Substitutions in a minibinder against a bacterial aldolase

The target is 2-dehydro-3-deoxy-phosphogluconate aldolase from Actinomycetes.

Target sequence: MEPTRPVRGQDADALARLHAAGVVPVIVIDDVAAARPLADLLAGAGLDCVEITLRTEAAPSALRAVAERGDLLVGAGTVLEPDDVERCVDAGARFIVSPGLDPQVVERCQSLGVTVLPGVATASELLCARRRGLRAVKFFPAEPAGGLPALTALAAAVPDLRFMPTGGVGPDNLRRYLREPAVLAVGGSWMAPRDLLAARDWSEIGARCAHAAGVAAESGSRAG

Starting binder sequence: MPRGRRITEEDLEELARRLSRRGPAERSLAAAAAVLYEAAVESGDEKRRRHFDRFAYDLAERLD

Predicted structure:
Amino acid sequence: MEPTRPVRGQDADALARLHAAGVVPVIVIDDVAAARPLADLLAGAGLDCVEITLRTEAAPSALRAVAERGDLLVGAGTVLEPDDVERCVDAGARFIVSPGLDPQVVERCQSLGVTVLPGVATASELLCARRRGLRAVKFFPAEPAGGLPALTALAAAVPDLRFMPTGGVGPDNLRRYLREPAVLAVGGSWMAPRDLLAARDWSEIGARCAHAAGVAAESGSRAG
Amino acid sequence: MPRGRRITEEDLEELARRLSRRGPAERSLAAAAAVLYEAAVESGDEKRRRHFDRFAYDLAERLD
């Protein structure tokens, strides 16, 4: 086996873990000191996957701190440049998320053998992802792009792809997204938004995480 | 070091007292532990209960 060569499509193990988790918190960390308590709380709530965005200077250190647990599937989000991919993988990222479909970011991920979920919102972007061998994409920004109706229309046209809707998802629409067979998992920041993290309001973060985990567990026959 | 023993309400109350003496952030973690405990118990799901027990043991180890 040649581990440095890209595998066509995406890493089946990473996609299976995302699907089993159902809900993926999307985190903006301003202070690296919050990373480990947050990771412990996510694991304690049974949320097995997390996406750490690269929007802050603390992000690389936070990514590493969360990954050090070894039991969470940790991804890097808001990856805008192909040069950032290797650094995120070195820090422990097992999947890469970008807000749009940049072929150079996708190609870099494929050459390194790391799962990539580029953001799409249109049929043209979806066809581009499909041509590159991807089987899953981020549907982003989900609600502004038309929400579940838009997602289901795209899924009907290209039925061999799965989606991770992100952007505008919260408690009120989470269950509806999770019921859709084309949805791999749901991403969102409502569980641990920046203001709750800055306040260290672990009680409220914990409550939101427990609720999201509970909804995901109710919909546990997602592969059904 | 986790013993694998199920965390009781008494264990949780003691953990909460110890956390609360450390400061506001630790008080919030104690409250988070109470929330996760209630969710795990109400679910009836053994997997969620094991996640909670591990979380509680991890918190206790930090106090030492």
């Amino acid at each position: 086996m040649e581990p440095t060569r890209p595998v066509r499509g995406q890493d089946a193990d990473a996609l299976a873990r995302l699907h089993a988790a159902g809900v993926v918190p999307v985190i903006v960390i301003d202070d690296v000191a919050a990373a480990r308590p947050l990771a412990d709380l996510l694991a304690g709530a049974g949320l097995d996957c997390v996406e750490i965005t690269l929007r802050t200077e603390a992000a690389p250190s936070a990514l590493r701190a969360v990954a050090e647990r070894g039991d969470l599937l940790v991804g890097a989000g808001t990856v805008l440049e192909p040069d950032d991919v290797e650094r995120c993988v070195d820090a422990g990222a097992r999947f890469i998320v970008s807000p749009g479909l940049d072929p150079q970011v996708v190609e870099r991920c494929q050459s390194l053998g790391v799962t990539v979920l580029p953001g799409v919102a249109t049929a043209s972007e979806l066809l581009c992802a499909r041509r590159r061998g991807l089987r899953a994409v981020k549907f982003f920004p989900a609600e502004p792009a038309g929400g579940l109706p838009a997602l289901t229309a795209l899924a009907a046209a290209v039925p061999d792809l799965r989606f991770m809707p992100t952007g505008g998802v919260g408690p009120d629409n989470l269950r509806r997204y999770l019921r859709e067979p084309a949805v791999l998992a749901v991403g969102g920041s409502w569980m641990a938004p920046r203001d709750l993290l800055a306040a260290r309001d672990w009680s409220e973060i914990g409550a939101r995480c427990a609720h999201a985990a509970g909804v995901a567990a109710e919909s546990g026959s997602r592969a059904g | 070091m986790p013993r694998g023993r199920r965390i009781t309400e008494e264990d949780l109350e003691e953990l909460a007292r110890r956390l609360s003496r450390r400061g506001p952030a630790e008080r919030s973690l104690a409250a988070a532990a109470a929330v996760l405990y209630e969710a795990a118990v109400e679910s009836g799901d053994e997997k969620r209960r094991r996640h909670f027990d591990r979380f509680a043991y991890d918190l206790a180890e930090r106090l030492d």

All structures and binding effects here are computed, and experiments might show otherwise.

Might the variant with S28T and F55E be expected to bind more poorly than the starting design? Yes, far poorer binding is expected, and no reliable pose emerges. In the binder's second helix, S28 hydrogen-bonds to the backbone of target R200, W202 and S203; in the third, F55 rests against target D40, L41 and G44. Threonine may crowd the first site, or glutamate may be repelled by D40 at the second. Neither substitution is kept.

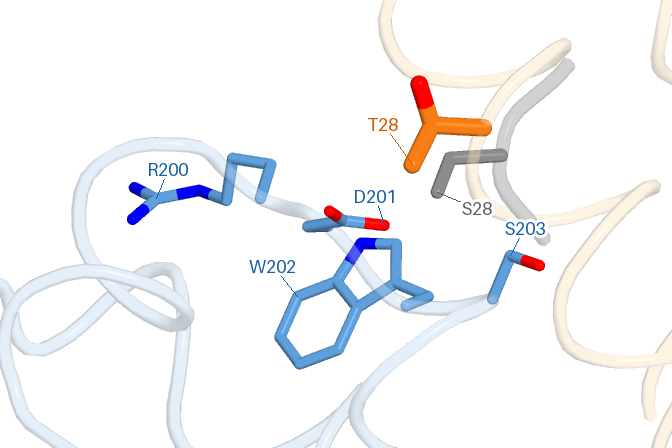
S28T overlaid on the earlier pose near R200, D201, W202 and S203, with the old side chain gray, the new one orange and target residues blue. Here and below, any dashes link polar atoms that lie close in one sampled model; the text goes by what most predictions agree on, which may be fewer bonds.

Do V35I and K47R together favour binding or disfavour it? They are predicted to favour it. In the second helix, V35 touches target A207, while the larger isoleucine also reaches S203. In the third, K47 has no steady partner, while arginine forms a salt bridge with target D48. Either gain could matter, and the variant becomes the best design so far despite losing S28's bond to target R200.

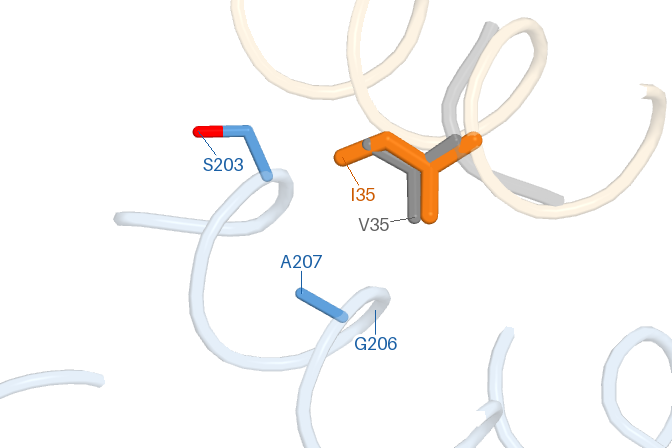
V35I beside target S203, G206 and A207.

Can you tell whether R48E compromises binding? Yes, predicted binding is severely compromised, with no dependable pose. R48, in the binder's third helix, donates a hydrogen bond to the backbone of target A210. Glutamate cannot donate that bond and reverses the charge, which may explain the loss. Arginine stays.

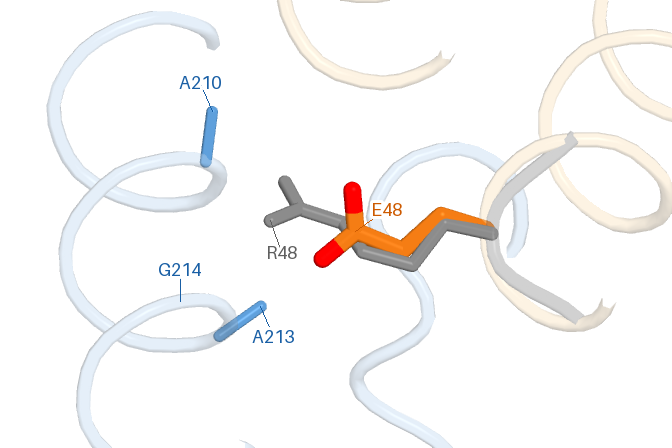
R48E overlaid on the earlier pose near target A210, A213 and G214.

Does A31E make the modelled binder stickier? No, it is predicted to be about equally sticky. A31, in the second helix, only grazes target S203. Glutamate lies against that serine more fully but gains no salt bridge or hydrogen bond, and it is not adopted.

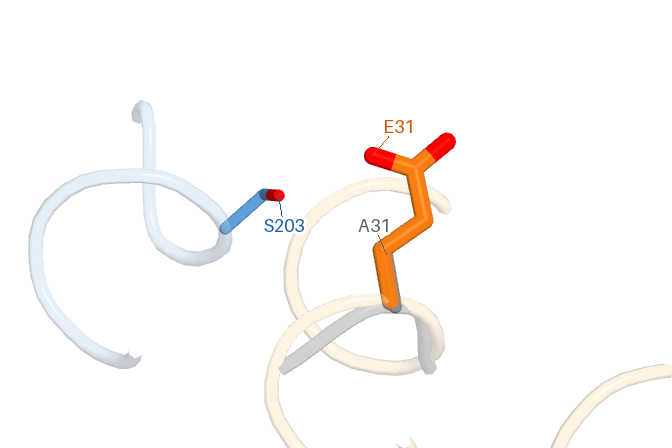
A31E beside target S203.

Might the L29N variant be expected to bind more poorly? Yes, much poorer binding is expected, and its placement is uncertain. L29, in the second helix, lies against target W202. The shorter, polar asparagine is probably a poor substitute for leucine against that aromatic ring, so leucine is retained.

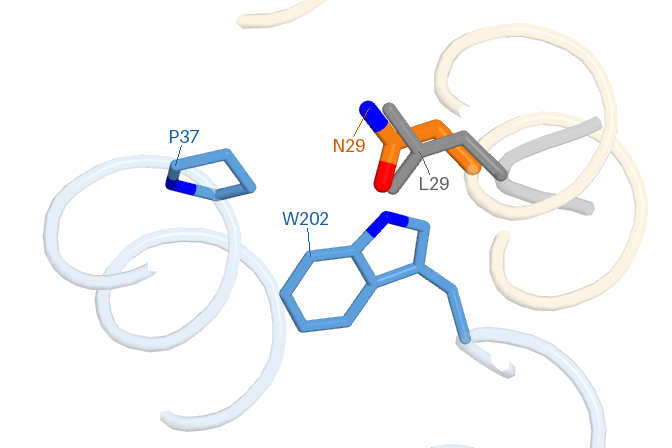
L29N overlaid on the earlier pose near target P37 and W202.

Does S28D favour binding or disfavour it? It strongly disfavours it in the prediction. Aspartate keeps the serine's bonds to the backbone of target W202 and S203, and even adds one to S203. However, it puts a negative charge near target D201, and binder H51 loses touch with target G44. Repulsion and the cost of burying a charge plausibly outweigh the added bond. Serine stays.

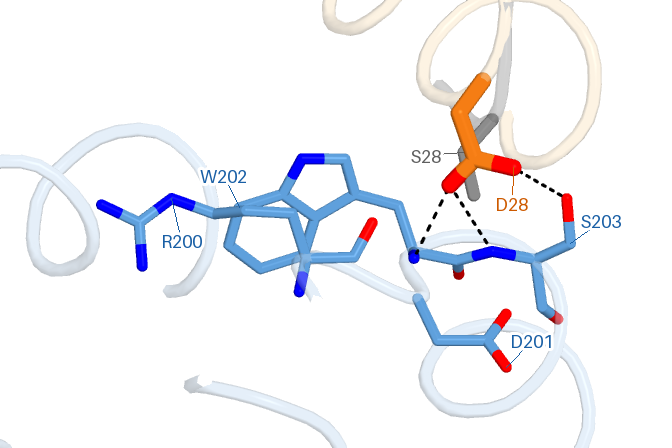
S28D among target R200, D201, W202 and S203.

Can you say whether L29I with L36A compromises binding? Yes, predicted binding suffers badly, and no convincing pose is found. Both leucines belong to the second helix: L29 meets target W202, and L36 covers target L41, G44 and A45. Isoleucine changes the shape of one hydrophobic contact and alanine probably strips away much of the other, but their effects cannot be separated. Both are dropped.

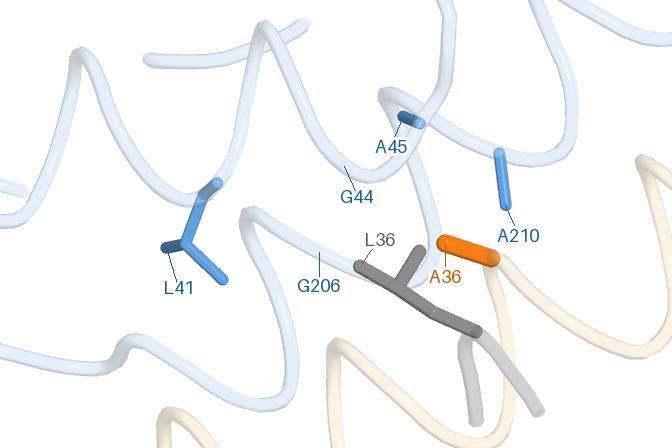
L36A near target L41, G44, A45, G206 and A210.

Do R48E and R54P make the modelled binder stickier? No, it is predicted to be far less sticky, with no trustworthy pose. Besides removing R48's bond to target A210, the pair removes R54's salt bridge with target D71 and puts proline into the third helix. R48E alone is already very damaging, so the proline's own cost is unknown. Both arginines remain.

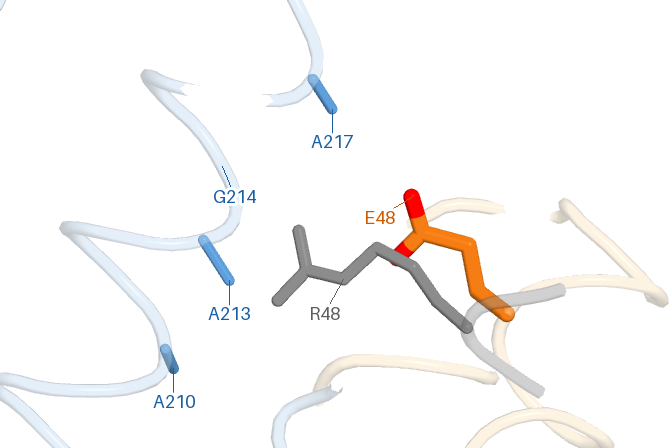
R48E overlaid on the earlier pose near target A210, A213, G214 and A217.

Might the R62D variant be expected to bind more poorly? Yes, poorer binding is expected. R62, late in the third helix, forms a salt bridge with target D40, although it also lies near the positive target R36. Aspartate turns the attraction to D40 into a likely repulsion and is not kept.

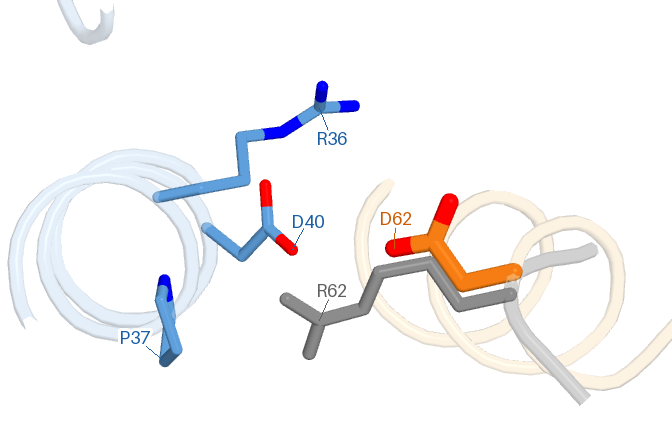
R62D near target R36, P37 and D40.

Does A25E favour binding or disfavour it? The prediction is that it favours it. A25, early in the second helix, simply touches target R200. Glutamate forms a salt bridge with that arginine, and also leans on and hydrogen-bonds to target W202. These gains seem to outweigh the loss of binder R62's bridge to target D40, and this is now the best design so far.

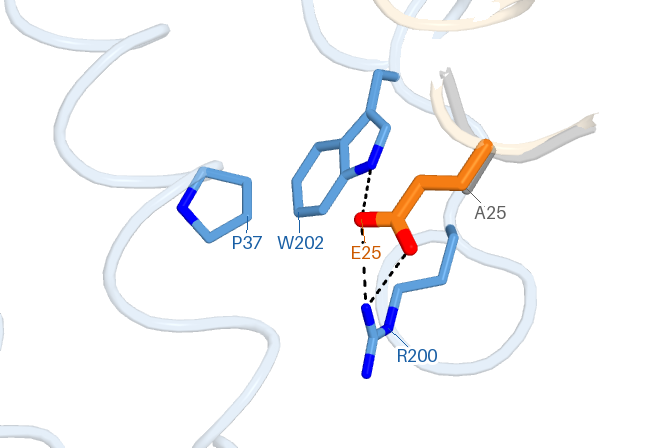
A25E near target P37, R200 and W202.

Can you tell whether E25D compromises binding? Yes, predicted binding is greatly compromised. Aspartate keeps the salt bridge to target R200, but both the packing and the hydrogen bond with W202 disappear, and the pose shifts. Being one carbon shorter, it apparently cannot serve both partners. Glutamate stays.

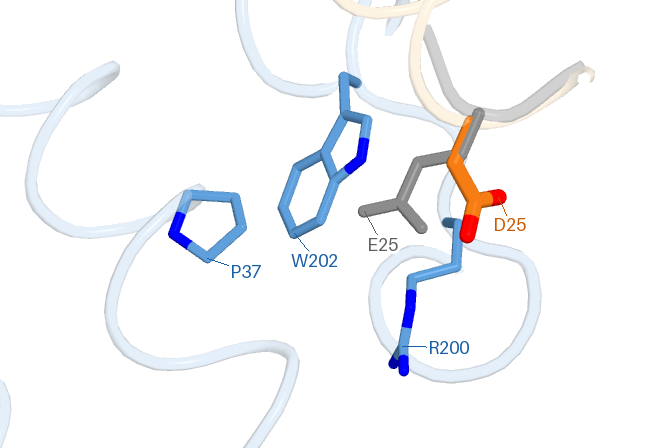
E25D near target P37, R200 and W202.

Does E25W make the modelled binder stickier? No, it should be much less sticky. Tryptophan still touches target R200 but loses the salt bridge and the contacts with W202. Elsewhere, binder R62 regains target D40 while L36 loses target L41. Bulk seems unable to replace glutamate's polar interactions, so E25 is retained.

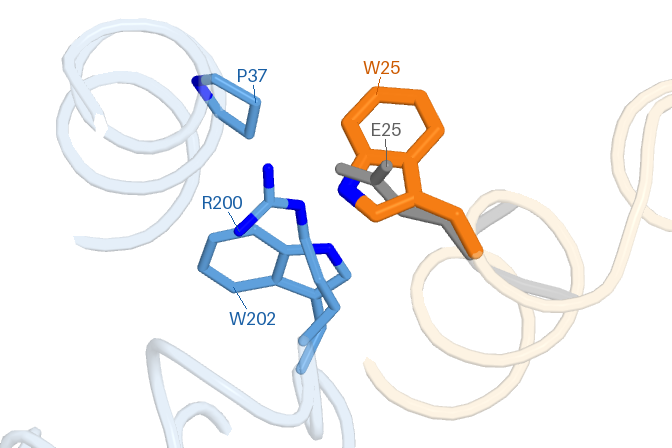
E25W near target P37, R200 and W202.

Might the H51K variant be expected to bind more poorly? No; it should bind better. H51, in the third helix, sits against target G44 and G46. Lysine gives up those contacts for a salt bridge with target D48, and binder L36 gains contact with target G206. A long, positive side chain appears to suit this acidic loop position, and the variant becomes the best design so far.

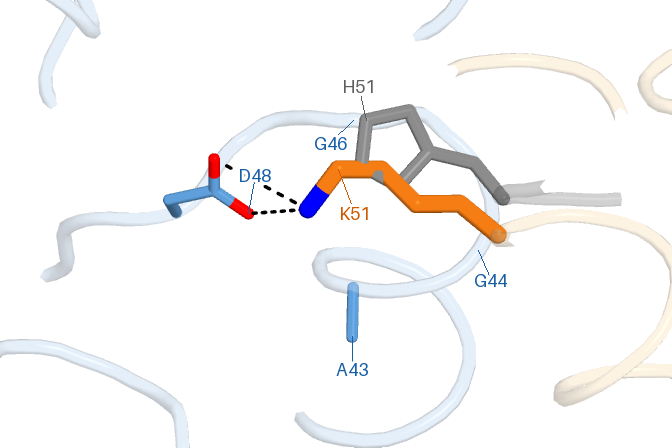
H51K near target A43, G44, G46 and D48.

Does P2R favour binding or disfavour it? Neither, the prediction suggests. Position 2 lies in a loop at the binder's N terminus, where neither proline nor arginine makes lasting contact with the target. The substitution is not carried forward.

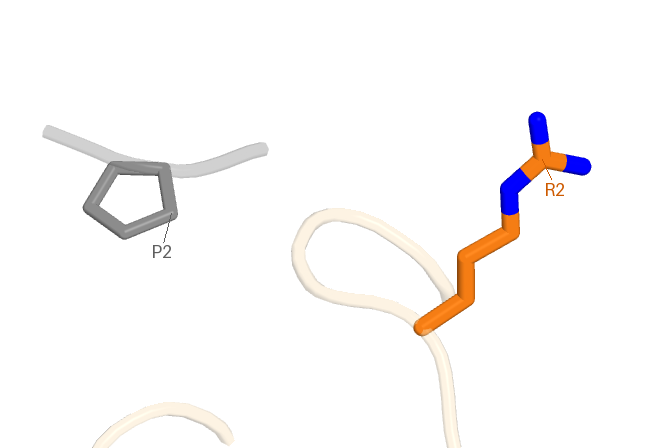
P2R, with the old binder overlaid on the new pose and no target residue close enough to draw.

Can you say whether A34L with L36I compromises binding? No, predicted binding is essentially intact. In the second helix, position 34 has no steady target partner with either residue. At 36, isoleucine keeps leucine's contacts with target L41 and A45 but loses G44 and G206. Binder K51 picks up G44 and D58 settles against target D40, perhaps compensating. Neither substitution is adopted.

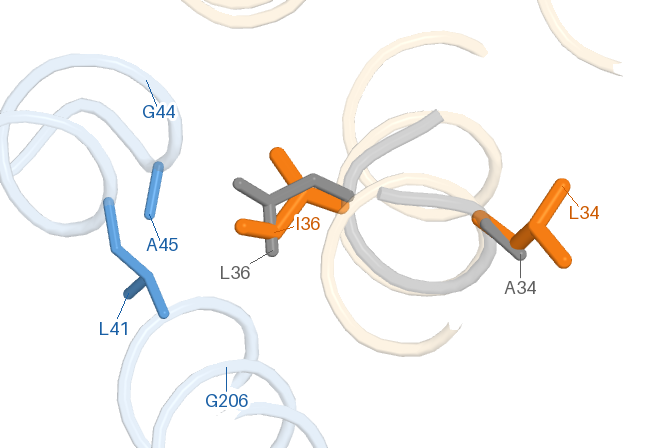
L36I and A34L, shown with target L41, G44, A45 and G206.

Does I7V make the modelled binder stickier? No, it should be about equally sticky. Neither side chain at this loop position holds on to the target. Elsewhere, binder K51 gains a salt bridge with target D71 while D58 loses one with target R69, with no clear net effect. Isoleucine stays.

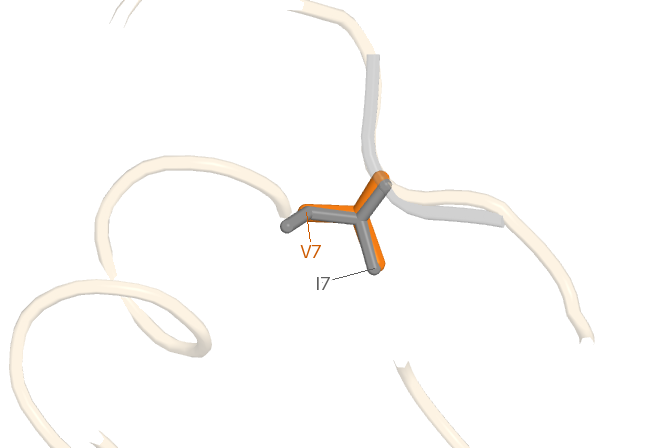
I7V, with no target residue close enough to draw.

Might the variant with F55W and R62M be expected to bind more poorly? Yes, far poorer binding is expected. Tryptophan meets the same target residues as F55, namely D40, L41 and G44, while methionine loses R62's faint contact with target P37. Binder L36 parts from L41 and G44, and D58 loses its bridge to target R69. The larger ring may crowd its neighbours, though neither substitution is tried alone. Both are discarded.

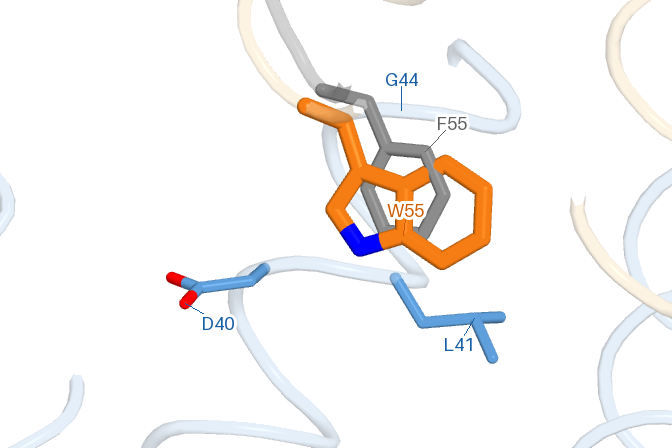
F55W against target D40, L41 and G44.

The best design overall carries A25E, V35I, K47R and H51K. It has a confidently modelled interface and is predicted to bind far better than the starting design.

Final binder sequence: MPRGRRITEEDLEELARRLSRRGPEERSLAAAAAILYEAAVESGDERRRRKFDRFAYDLAERLD

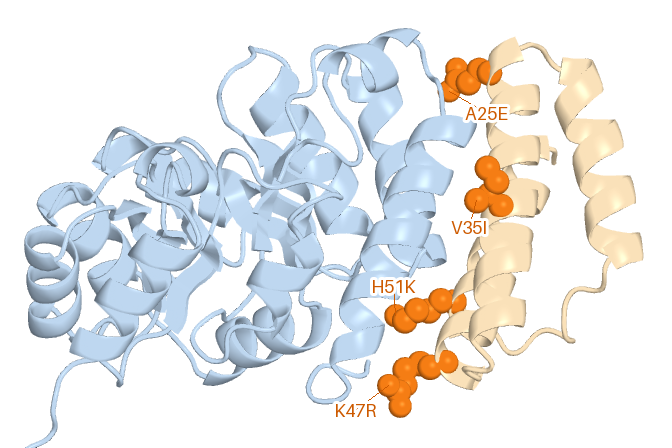
The final complex, with the target pale blue, the binder pale orange and side chains that differ from the start as orange spheres.

On this target, the predictions favour a close-fitting, largely hydrophobic centre. Binder L29 and A32 lie against target W202, I35 against S203 and A207, and L36 and F55 over the helix bearing L41 and G44. Beside W202, they favour a small, neutral serine at binder position 28 and a glutamate at 25, long enough to engage both R200 and W202.

Around that centre, they favour complementary charges: binder K51 with target D48, R54 with D71, and D58 with R69. Arginines at binder positions 47 and 48 end up hydrogen-bonded to the backbone of target G224 and A45 respectively, although their partners vary between models.

The predictions argue against acidic residues at binder positions 28, 48 and 62, asparagine at 29, and aspartate or tryptophan in place of E25. Replacing F55 or shrinking L36 to alanine also looks risky, though that evidence comes only from paired substitutions.